The target was bacterial peptide deformylase.

Target sequence: MPKLLNIITHPNEILREKSVVIKKTDILKLEMKKLCEDMTLTMLEKDGVGLAAPQIGKNIRLAVVNTKSGPLHIFNPEIVKFSWTKEWGEEGCLSVPGVFGQVKRSKTIICNYTDKEGAPQSIEVSGLMARVFQHEIDHLDGILFIDKAKKIK

Starting nanobody, numbered sequentially along the chain: QVQLVESGGGLVQPGGSLRLSCAASGFTVSTYNLAWFRQAPGKEREGVSWLSAIGGITTYVDSVKDRFTISRHNANNTVYLQMNMLKPEDTAIYYCAAGTPFGAPRKEESYIYWGQGTQVTVSS

Backbone model:
């Protein structure tokens, strides 16, 4: 049965560490599958659009993103293309409760990642999904949205 | 600059209908969690209906379920609340609100842009 994980909040130093790459063989392990289930439950129960592993205390390059087709787990994600067009949008974060701000992000990105079956994937996303990917990948690099935000409330 | 402007309120008899509109500027309604809140005289403001950015999921407080419908029209950047079978207890100031999709859709504190409100009075 999936377990609800505790959210790590700013200014905890774990949020500022760069997450480590996950080996393909580790992606397929039972403990990693369990972690993916726990992160998905945690994201959904907290009404989040995404959750990165540092936010639950794991310094590994894994995130889950809530999509129209359901939760998507992205291992070792890498944005390989940023659109020239950027847009402002309001962001918040489970790890920075009660704080919101305007962040400028690329409107469209192409992201390479490894899926939970260990297979390489490439995805092009725009708008809100592009923003969520950029937000969650920043977490893996120790970057919080408040580092980039304007008009913080 | 972000702005939400409600309209469509007024005086209506019990059993009647009203359609509230909320024109948004400075952001795109399809990328935000959207909600209608209301505040009756002498009461705390309460959420009435919610429309999530992801998936377009609609949710309603039990007292208005099956009578109220929240929707959005992306081409004119407008949020609507269709209110049917109105009752005197629906009398309130109705507020349109927008919240970051990164916040909880039903938590009032995640709603950061608010309109000034439009009065709905249900009385014979």
């Amino acid at each position: 049965m999936p377990k609800l994980l505790n959210i790590i909040t700013h200014p905890n130093e774990i949020l500022r560490e760069k997450s480590v790459v996950i080996k393909k063989t580790d992606i397929l392990k039972l403990e990693m599958k369990k972690l993916c289930e726990d992160m998905t439950l945690t994201m959904l129960e907290k009404d989040g659009v995404g959750l990165a592993a540092p936010q639950i205390g794991k310094n590994i390059r894994l995130a889950v993103v809530n999509t129209k087709s359901g939760p998507l787990h992205i291992f070792n994600p890498e944005i390989v293309k940023f659109s020239w067009t950027k847009e402002w949008g309001e962001e918040g974060c489970l790890s920075v409760p009660g704080v919101f701000g305007q962040v400028k992000r690329s409107k469209t990105i192409i992201c390479n990642y490894t899926d939970k079956e260990g297979a390489p994937q490439s995805i092009e996303v725009s708008g809100l999904m592009a923003r969520v990917f950029q937000h969650e990948i920043d977490h893996l690099d120790g970057i919080l949205f408040i580092d980039k935000a304007k008009k913080i409330k | 600059q972000v702005q939400l402007v409600e309209s469509g309120g007024g005086l209506v008899q019990p059993g009647g209908s009203l359609r509230l509109s909320c024109a948004a500027s400075g952001f795109t309604v399809s990328t935000y969690n959207l909600a209608w809140f209301r505040q009756a005289p002498g009461k705390e403001r309460e959420g009435v209906s919610w429309l999530s950015a992801i998936g377009g999921i609609t949710t309603y407080v039990d007292s208005v379920k099956d009578r109220f419908t929240i929707s959005r029209h992306n081409a004119n950047n407008t949020v609507y609340l269709q209110m049917n079978m109105l009752k005197p207890e629906d009398t309130a100031i109705y507020y349109c609100a927008a919240g970051t999709p990164f916040g909880a859709p039903r938590k009032e504190e995640s709603y950061i842009y608010w309109g000034q409100g439009t009065q709905v009075t249900v009385s014979s």

Every structure and binding effect described here was predicted by computer, not measured.

The first candidate combined Y32E in the nanobody's CDR1 with E109D in CDR3, and was expected to reduce affinity sharply. Y32 had rested against target E90 and hydrogen-bonded to its backbone, while E109 had only grazed target F100. No reliable binding pose emerged. Placing an acid beside E90 may have caused repulsion, though neither substitution was tried alone.

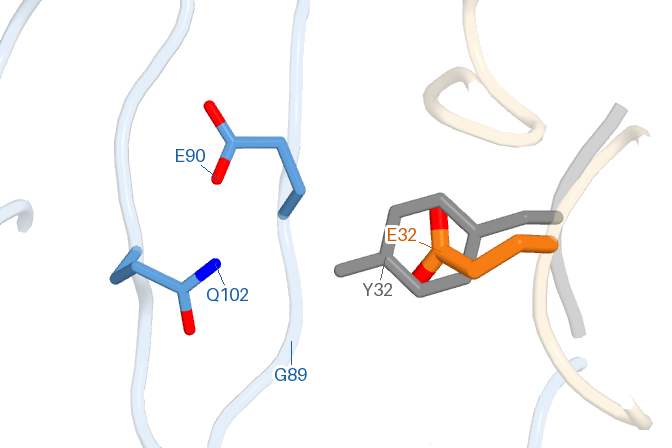
Y32E beside target G89, E90 and Q102, with the old side chain in gray, the new one in orange and target residues in blue. In every panel, a dashed line is a polar contact in that particular model; a bond that most other predictions lack is treated as absent in the text.

Next came T100S and F102K in CDR3, for a large predicted loss of affinity. T100 had contacted target E90 and F100, and the binder's F102 ring had sat in a pocket lined by target V49, E91, G92, R131, V132 and H135. Again the complex could not be modelled with confidence. A flexible, charged lysine was plausibly a poor replacement for an enclosed aromatic ring.

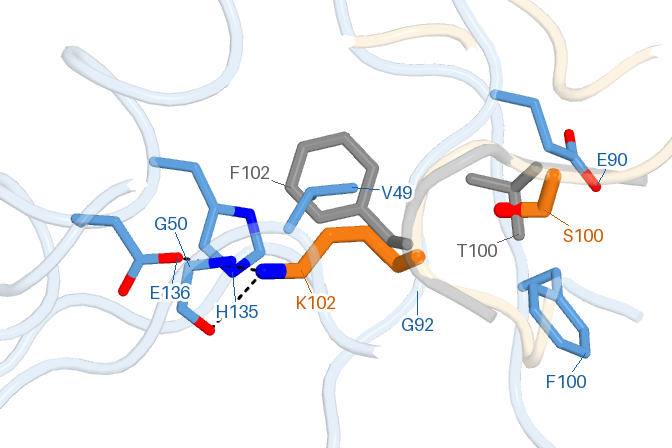
F102K and T100S, with target residues including V49, E90, G92 and H135.

On its own, T100S was expected to enhance affinity. Serine, which lacks threonine's methyl group, stayed against target E90 and F100 but gave up the hydrogen bond to the E90 backbone. Binder Y113 also switched a hydrogen bond from target Q102 to K153. These contacts did not clearly explain the gain, but the result pointed to F102K as the previous candidate's problem. This became the parent sequence, the best so far and the basis for further substitutions.

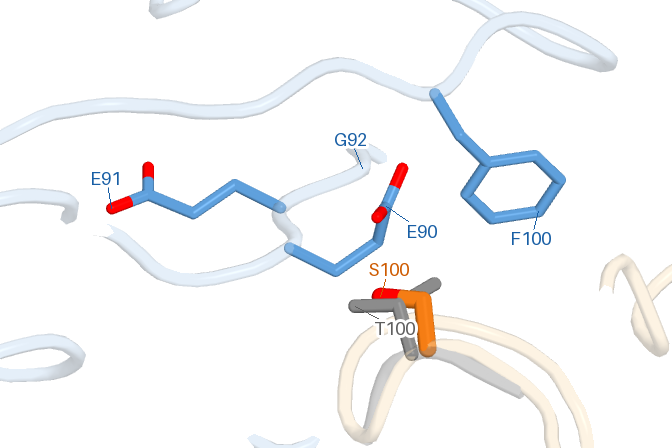
T100S near target E90, E91, G92 and F100.

Y32R, A104H and I112R together were predicted to reduce affinity greatly. In CDR3, H104 hydrogen-bonded to target D47 and R112 formed a salt bridge with target E90. However, R112 also sat near the positive charge of target K153, binder position 32 lost its packing on E90, and binder Y113 lost its hydrogen bonds to E90 and K153. Those costs apparently outweighed the new polar contacts.

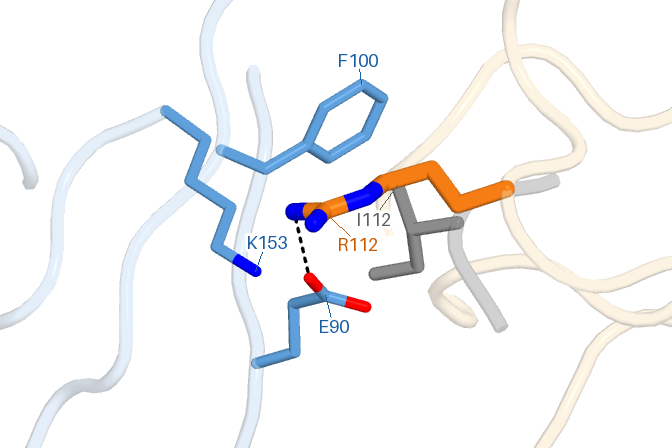
I112R among target E90, F100 and K153.

A candidate carrying A104G, S110D and Y113R, all in CDR3, lowered the expected affinity. Glycine kept little of alanine's contact with target D47, while D110 settled against target F100. R113 traded tyrosine's hydrogen bonds to target E90 and K153 for a salt bridge with E90. Once more, pairing a charge with that glutamate was not enough to improve the design.

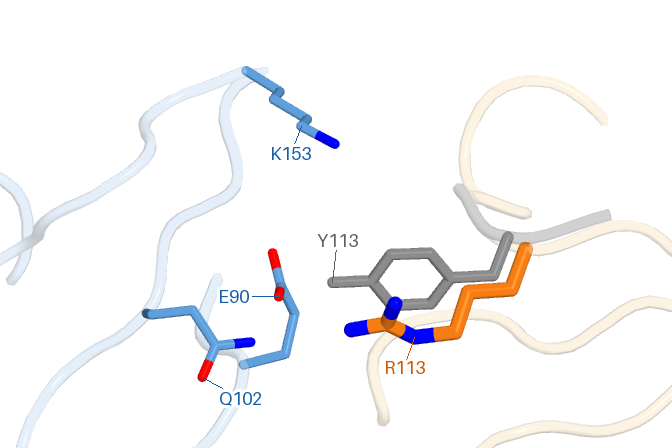
Y113R with target E90, Q102 and K153.

Combining N33I in CDR1 with P105R and I112L in CDR3 was expected to enhance affinity. Proline had simply leaned on target D47, whereas R105 added a salt bridge and a hydrogen bond from its own backbone. Arginine offers both a positive charge and the backbone NH that proline lacks, making it a plausible contributor, although its effect was not isolated. L112 kept isoleucine's contacts with target E90 and F100, and I33 made no lasting contact. All three substitutions entered the parent sequence.

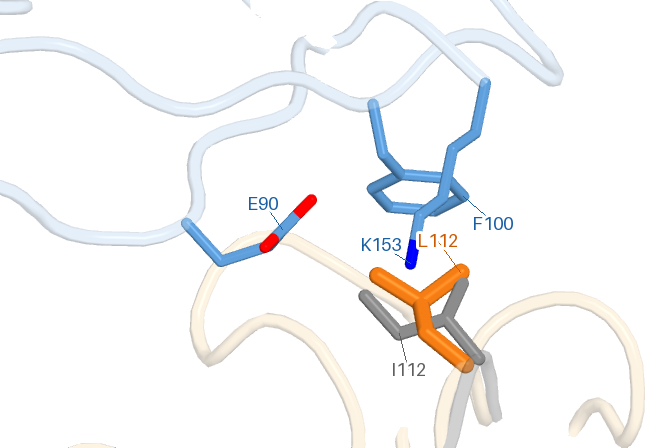
I112L alongside target E90, F100 and K153.

With R106K, E109A and S110Y in CDR3, predicted affinity fell. K106 brushed target D47 much as arginine had. Y110 packed against target F100, which serine had scarcely reached, while A109 lost glutamate's faint contact with it. These modest changes offered no clear explanation.

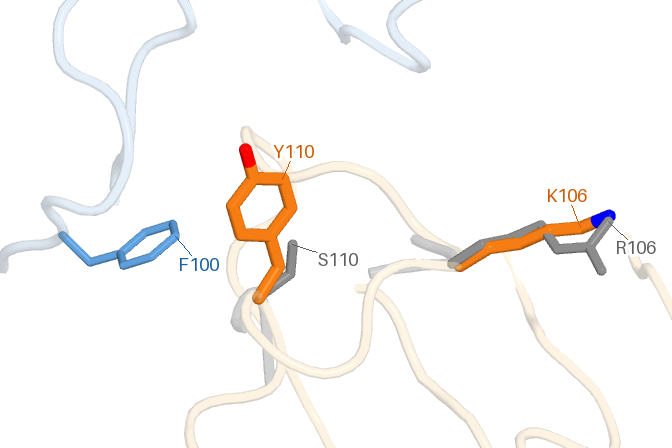
S110Y and R106K, shown with target F100.

The CDR3 substitutions G103E, R105L and S110P were expected to reduce affinity substantially. The nanobody adopted a different pose, with P110 against target F82, and L105 kept none of arginine's interactions with target D47. Removing a flexible glycine and adding a rigid proline may also have reshaped the loop.

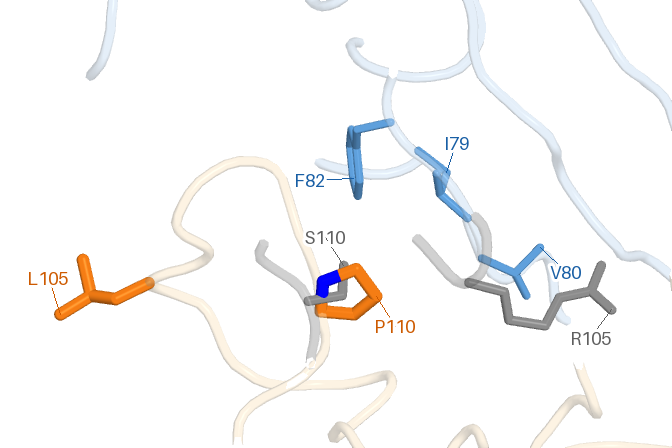
R105L and S110P with target I79, V80 and F82, the old binder superimposed on the new pose.

F102Y, A104Q and Y113R brought a steep drop in predicted affinity. Y102 stayed in the pocket but lost contact with target R131 and V132, suggesting that the added hydroxyl was hard to accommodate. R113 lost tyrosine's hydrogen bonds to target E90 and K153, and Q104 remained peripheral. Binder Y32 also came away from E90, and binder S100 lost a hydrogen bond to the E90 backbone that had returned in the parent sequence.

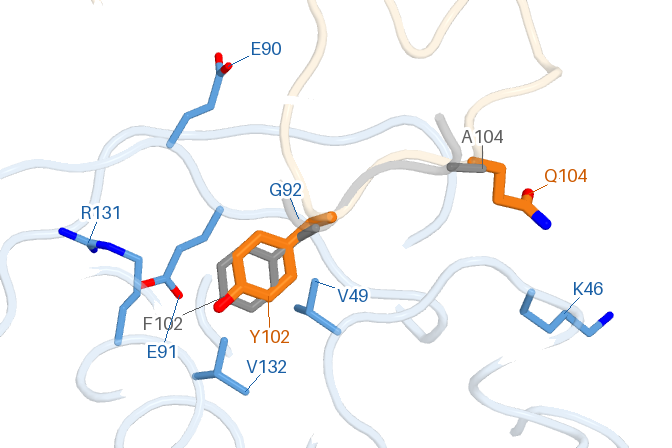
F102Y and A104Q, with target residues including K46, V49, R131 and V132.

Another candidate joined I54F in CDR2 to R105P and L112Y, and was expected to reduce affinity severely. I54 had nestled against target V49, T67, K68, L128 and M129, a largely nonpolar patch where a phenyl ring may have been too bulky. Restoring proline also removed the charge that had paired with target D47. Without a dependable pose, these explanations remained tentative.

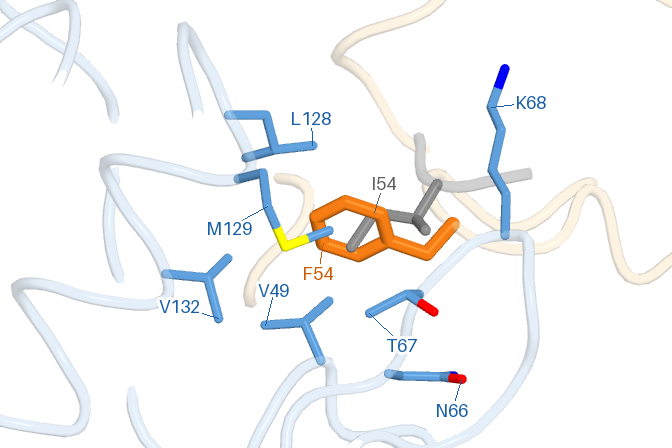
I54F at the target patch including V49, T67, K68, L128 and M129.

Pairing P101A with A104D in CDR3 raised the expected affinity. A101 preserved proline's contact with target L128, and binder R106 gained a hydrogen bond to the backbone of target E45. D104 lay against target D47, normally an unfavorable meeting of like charges, so the contacts explained the result only in part. Removing proline may have let the loop settle more comfortably. Both substitutions were carried forward.

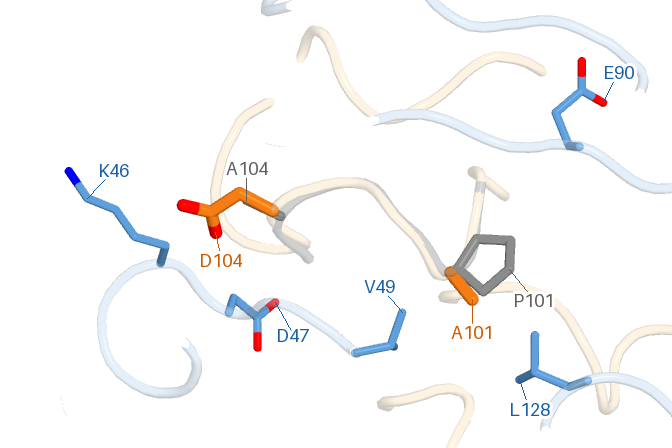
P101A and A104D near target K46, D47, V49, E90 and L128.

A101V, R106K and L112I were predicted to reduce affinity relative to that new parent sequence. V101 still touched target L128, and I112 still touched target E90 and F100. K106 replaced the hydrogen bond to target E45 with a salt bridge, while binder S100 shifted from target E90 to G92. New interactions also appeared with target K46 and L94, leaving no obvious cause for the decline.

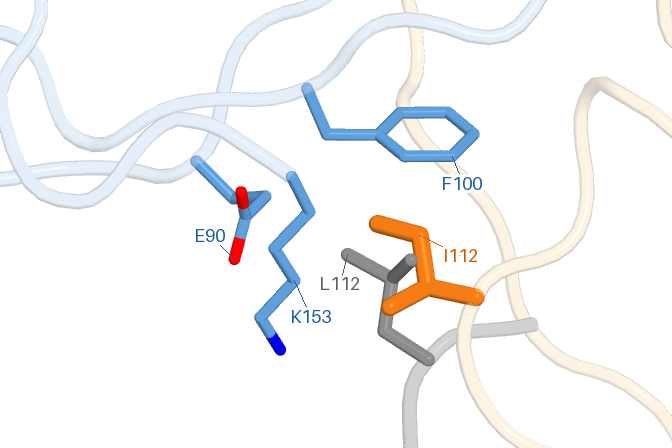
L112I next to target E90, F100 and K153.

For A53G in CDR2 with R106D in CDR3, the prediction was a large reduction in affinity. A53 had only skimmed target L128, and R106 had hydrogen-bonded to the backbone of target E45. No trustworthy pose was found. An aspartate near target E45 and D47 could have been repelled, and glycine could have loosened CDR2.

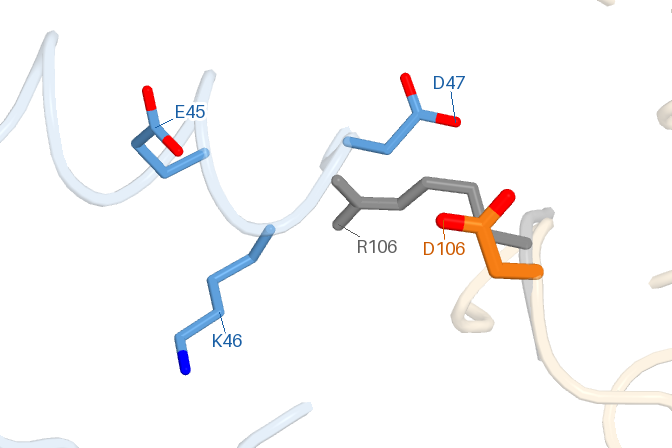
R106D with target E45, K46 and D47.

The single substitution L112G left expected affinity essentially unchanged. Glycine gave up leucine's packing on target E90 and F100 and made only glancing contact with target K153. That packing therefore seemed to contribute little overall. The parent sequence kept its leucine.

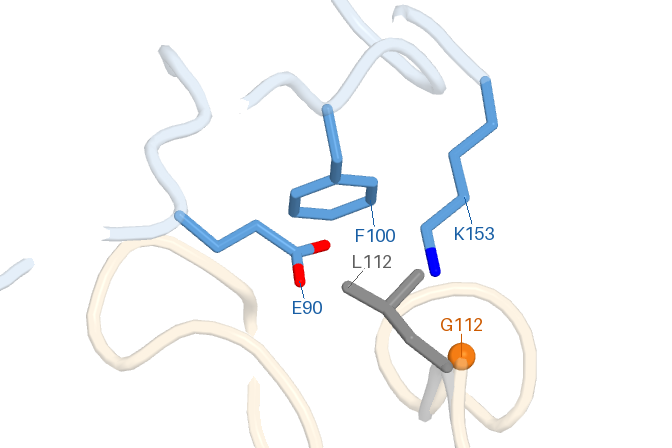
L112G beside target E90, F100 and K153.

E109L alone was expected to reduce affinity. Where glutamate had hardly touched target F100, leucine reached target P97, a reasonable nonpolar partner. Elsewhere, binder I54 lost target M129, binder S100 moved from target E90 to G92, and binder D104 gained a salt bridge with target K46. The new contacts apparently did not repay the rearrangement.

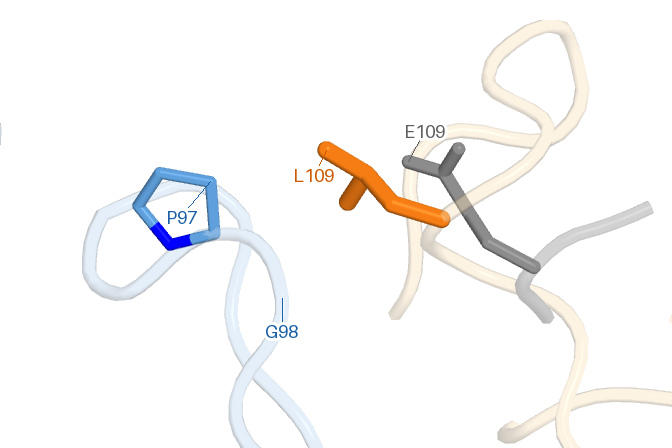
E109L near target P97 and G98.

When T28D in CDR1 was combined with E109L and S110Y, predicted affinity rose. L109 lay against target P97 and G98, while Y110 packed against target L94 and P97 and hydrogen-bonded to the L94 backbone. Binder I33 and S52 also gained contact with target D47. E109L had been unfavorable alone, and S110Y had appeared in an unfavorable candidate, so the two neighbors may have needed each other to cover this patch. D28 made no persistent contact, though an indirect contribution could not be excluded. The parent sequence took on all three.

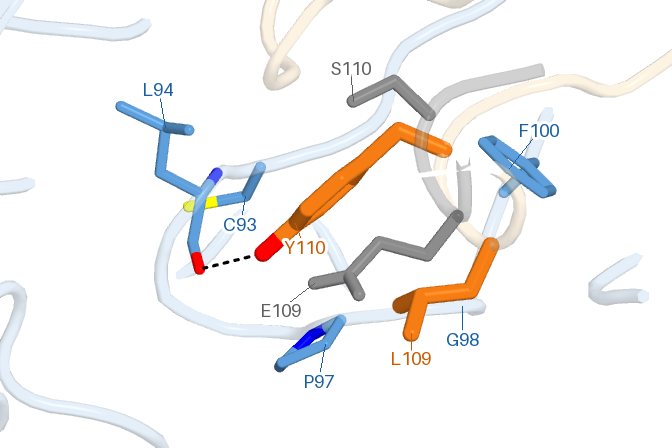
S110Y and E109L with target C93, L94, P97, G98 and F100, the old binder superimposed on the new pose.

F102H, made by itself, was expected to reduce affinity by a wide margin. Histidine kept most of the pocket contacts and the backbone hydrogen bond with target L94, but no longer touched target R131. Binder R105 also lost its salt bridge with target D47 and a hydrogen bond to the backbone of target E45. The smaller, more polar ring probably filled the pocket less well, with effects spreading along the loop.

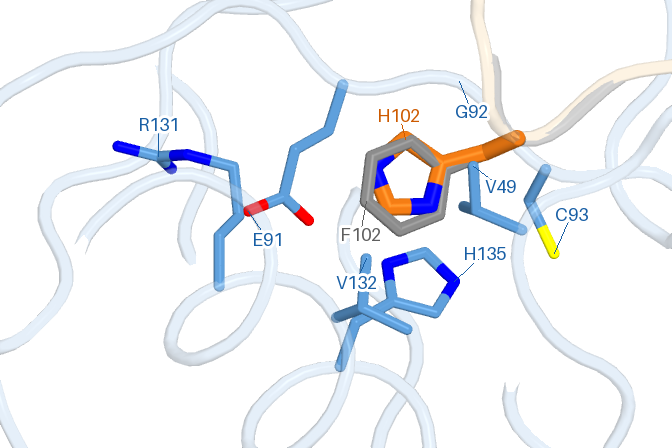
F102H among target V49, E91, G92, C93, R131, V132 and H135.

The best design overall carried T28D, N33I, T100S, P101A, A104D, P105R, E109L, S110Y and I112L. Its interface was modelled with confidence, and its predicted affinity was far better than that of the starting nanobody.

Final sequence: QVQLVESGGGLVQPGGSLRLSCAASGFDVSTYILAWFRQAPGKEREGVSWLSAIGGITTYVDSVKDRFTISRHNANNTVYLQMNMLKPEDTAIYYCAAGSAFGDRRKELYYLYWGQGTQVTVSS

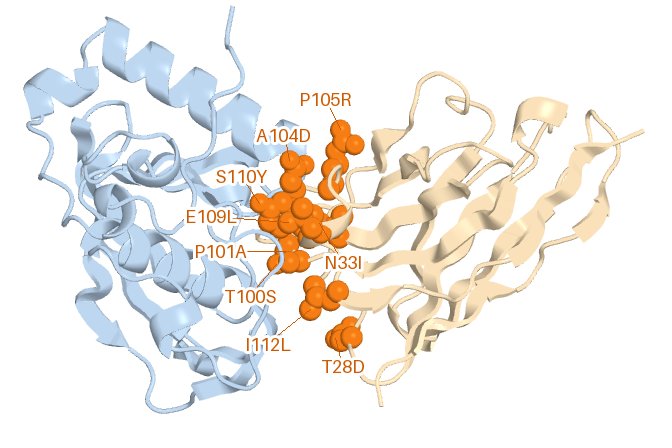
The final complex, with the target in pale blue, the binder in pale orange and side chains that differ from the start as orange spheres.

The predictions favored an interface built mainly on CDR3, with phenylalanine at binder position 102 in the pocket around target V49, R131, V132 and H135. Beside it, they favored serine at binder position 100 and, as a pair, alanine at 101 and aspartate at 104, the latter ultimately forming a salt bridge with target K46. The preferred designs placed an arginine at 105 against target E45, K46 and D47, and kept the aliphatic I54 on the patch around target V49 and L128. Leucine at 109 and tyrosine at 110 were favored in combination, supplying nonpolar surface and a hydrogen bond around target L94 and P97. The side chain at binder position 112 appeared dispensable.

The predictions argued most clearly against a more polar or charged residue at binder position 102. They also disfavored every candidate that replaced binder Y32, I54, R105, R106 or Y113, although those substitutions always came with others. Candidates that added a salt bridge to target E90 fared worse too, so a new charge pair was no guarantee of higher predicted affinity.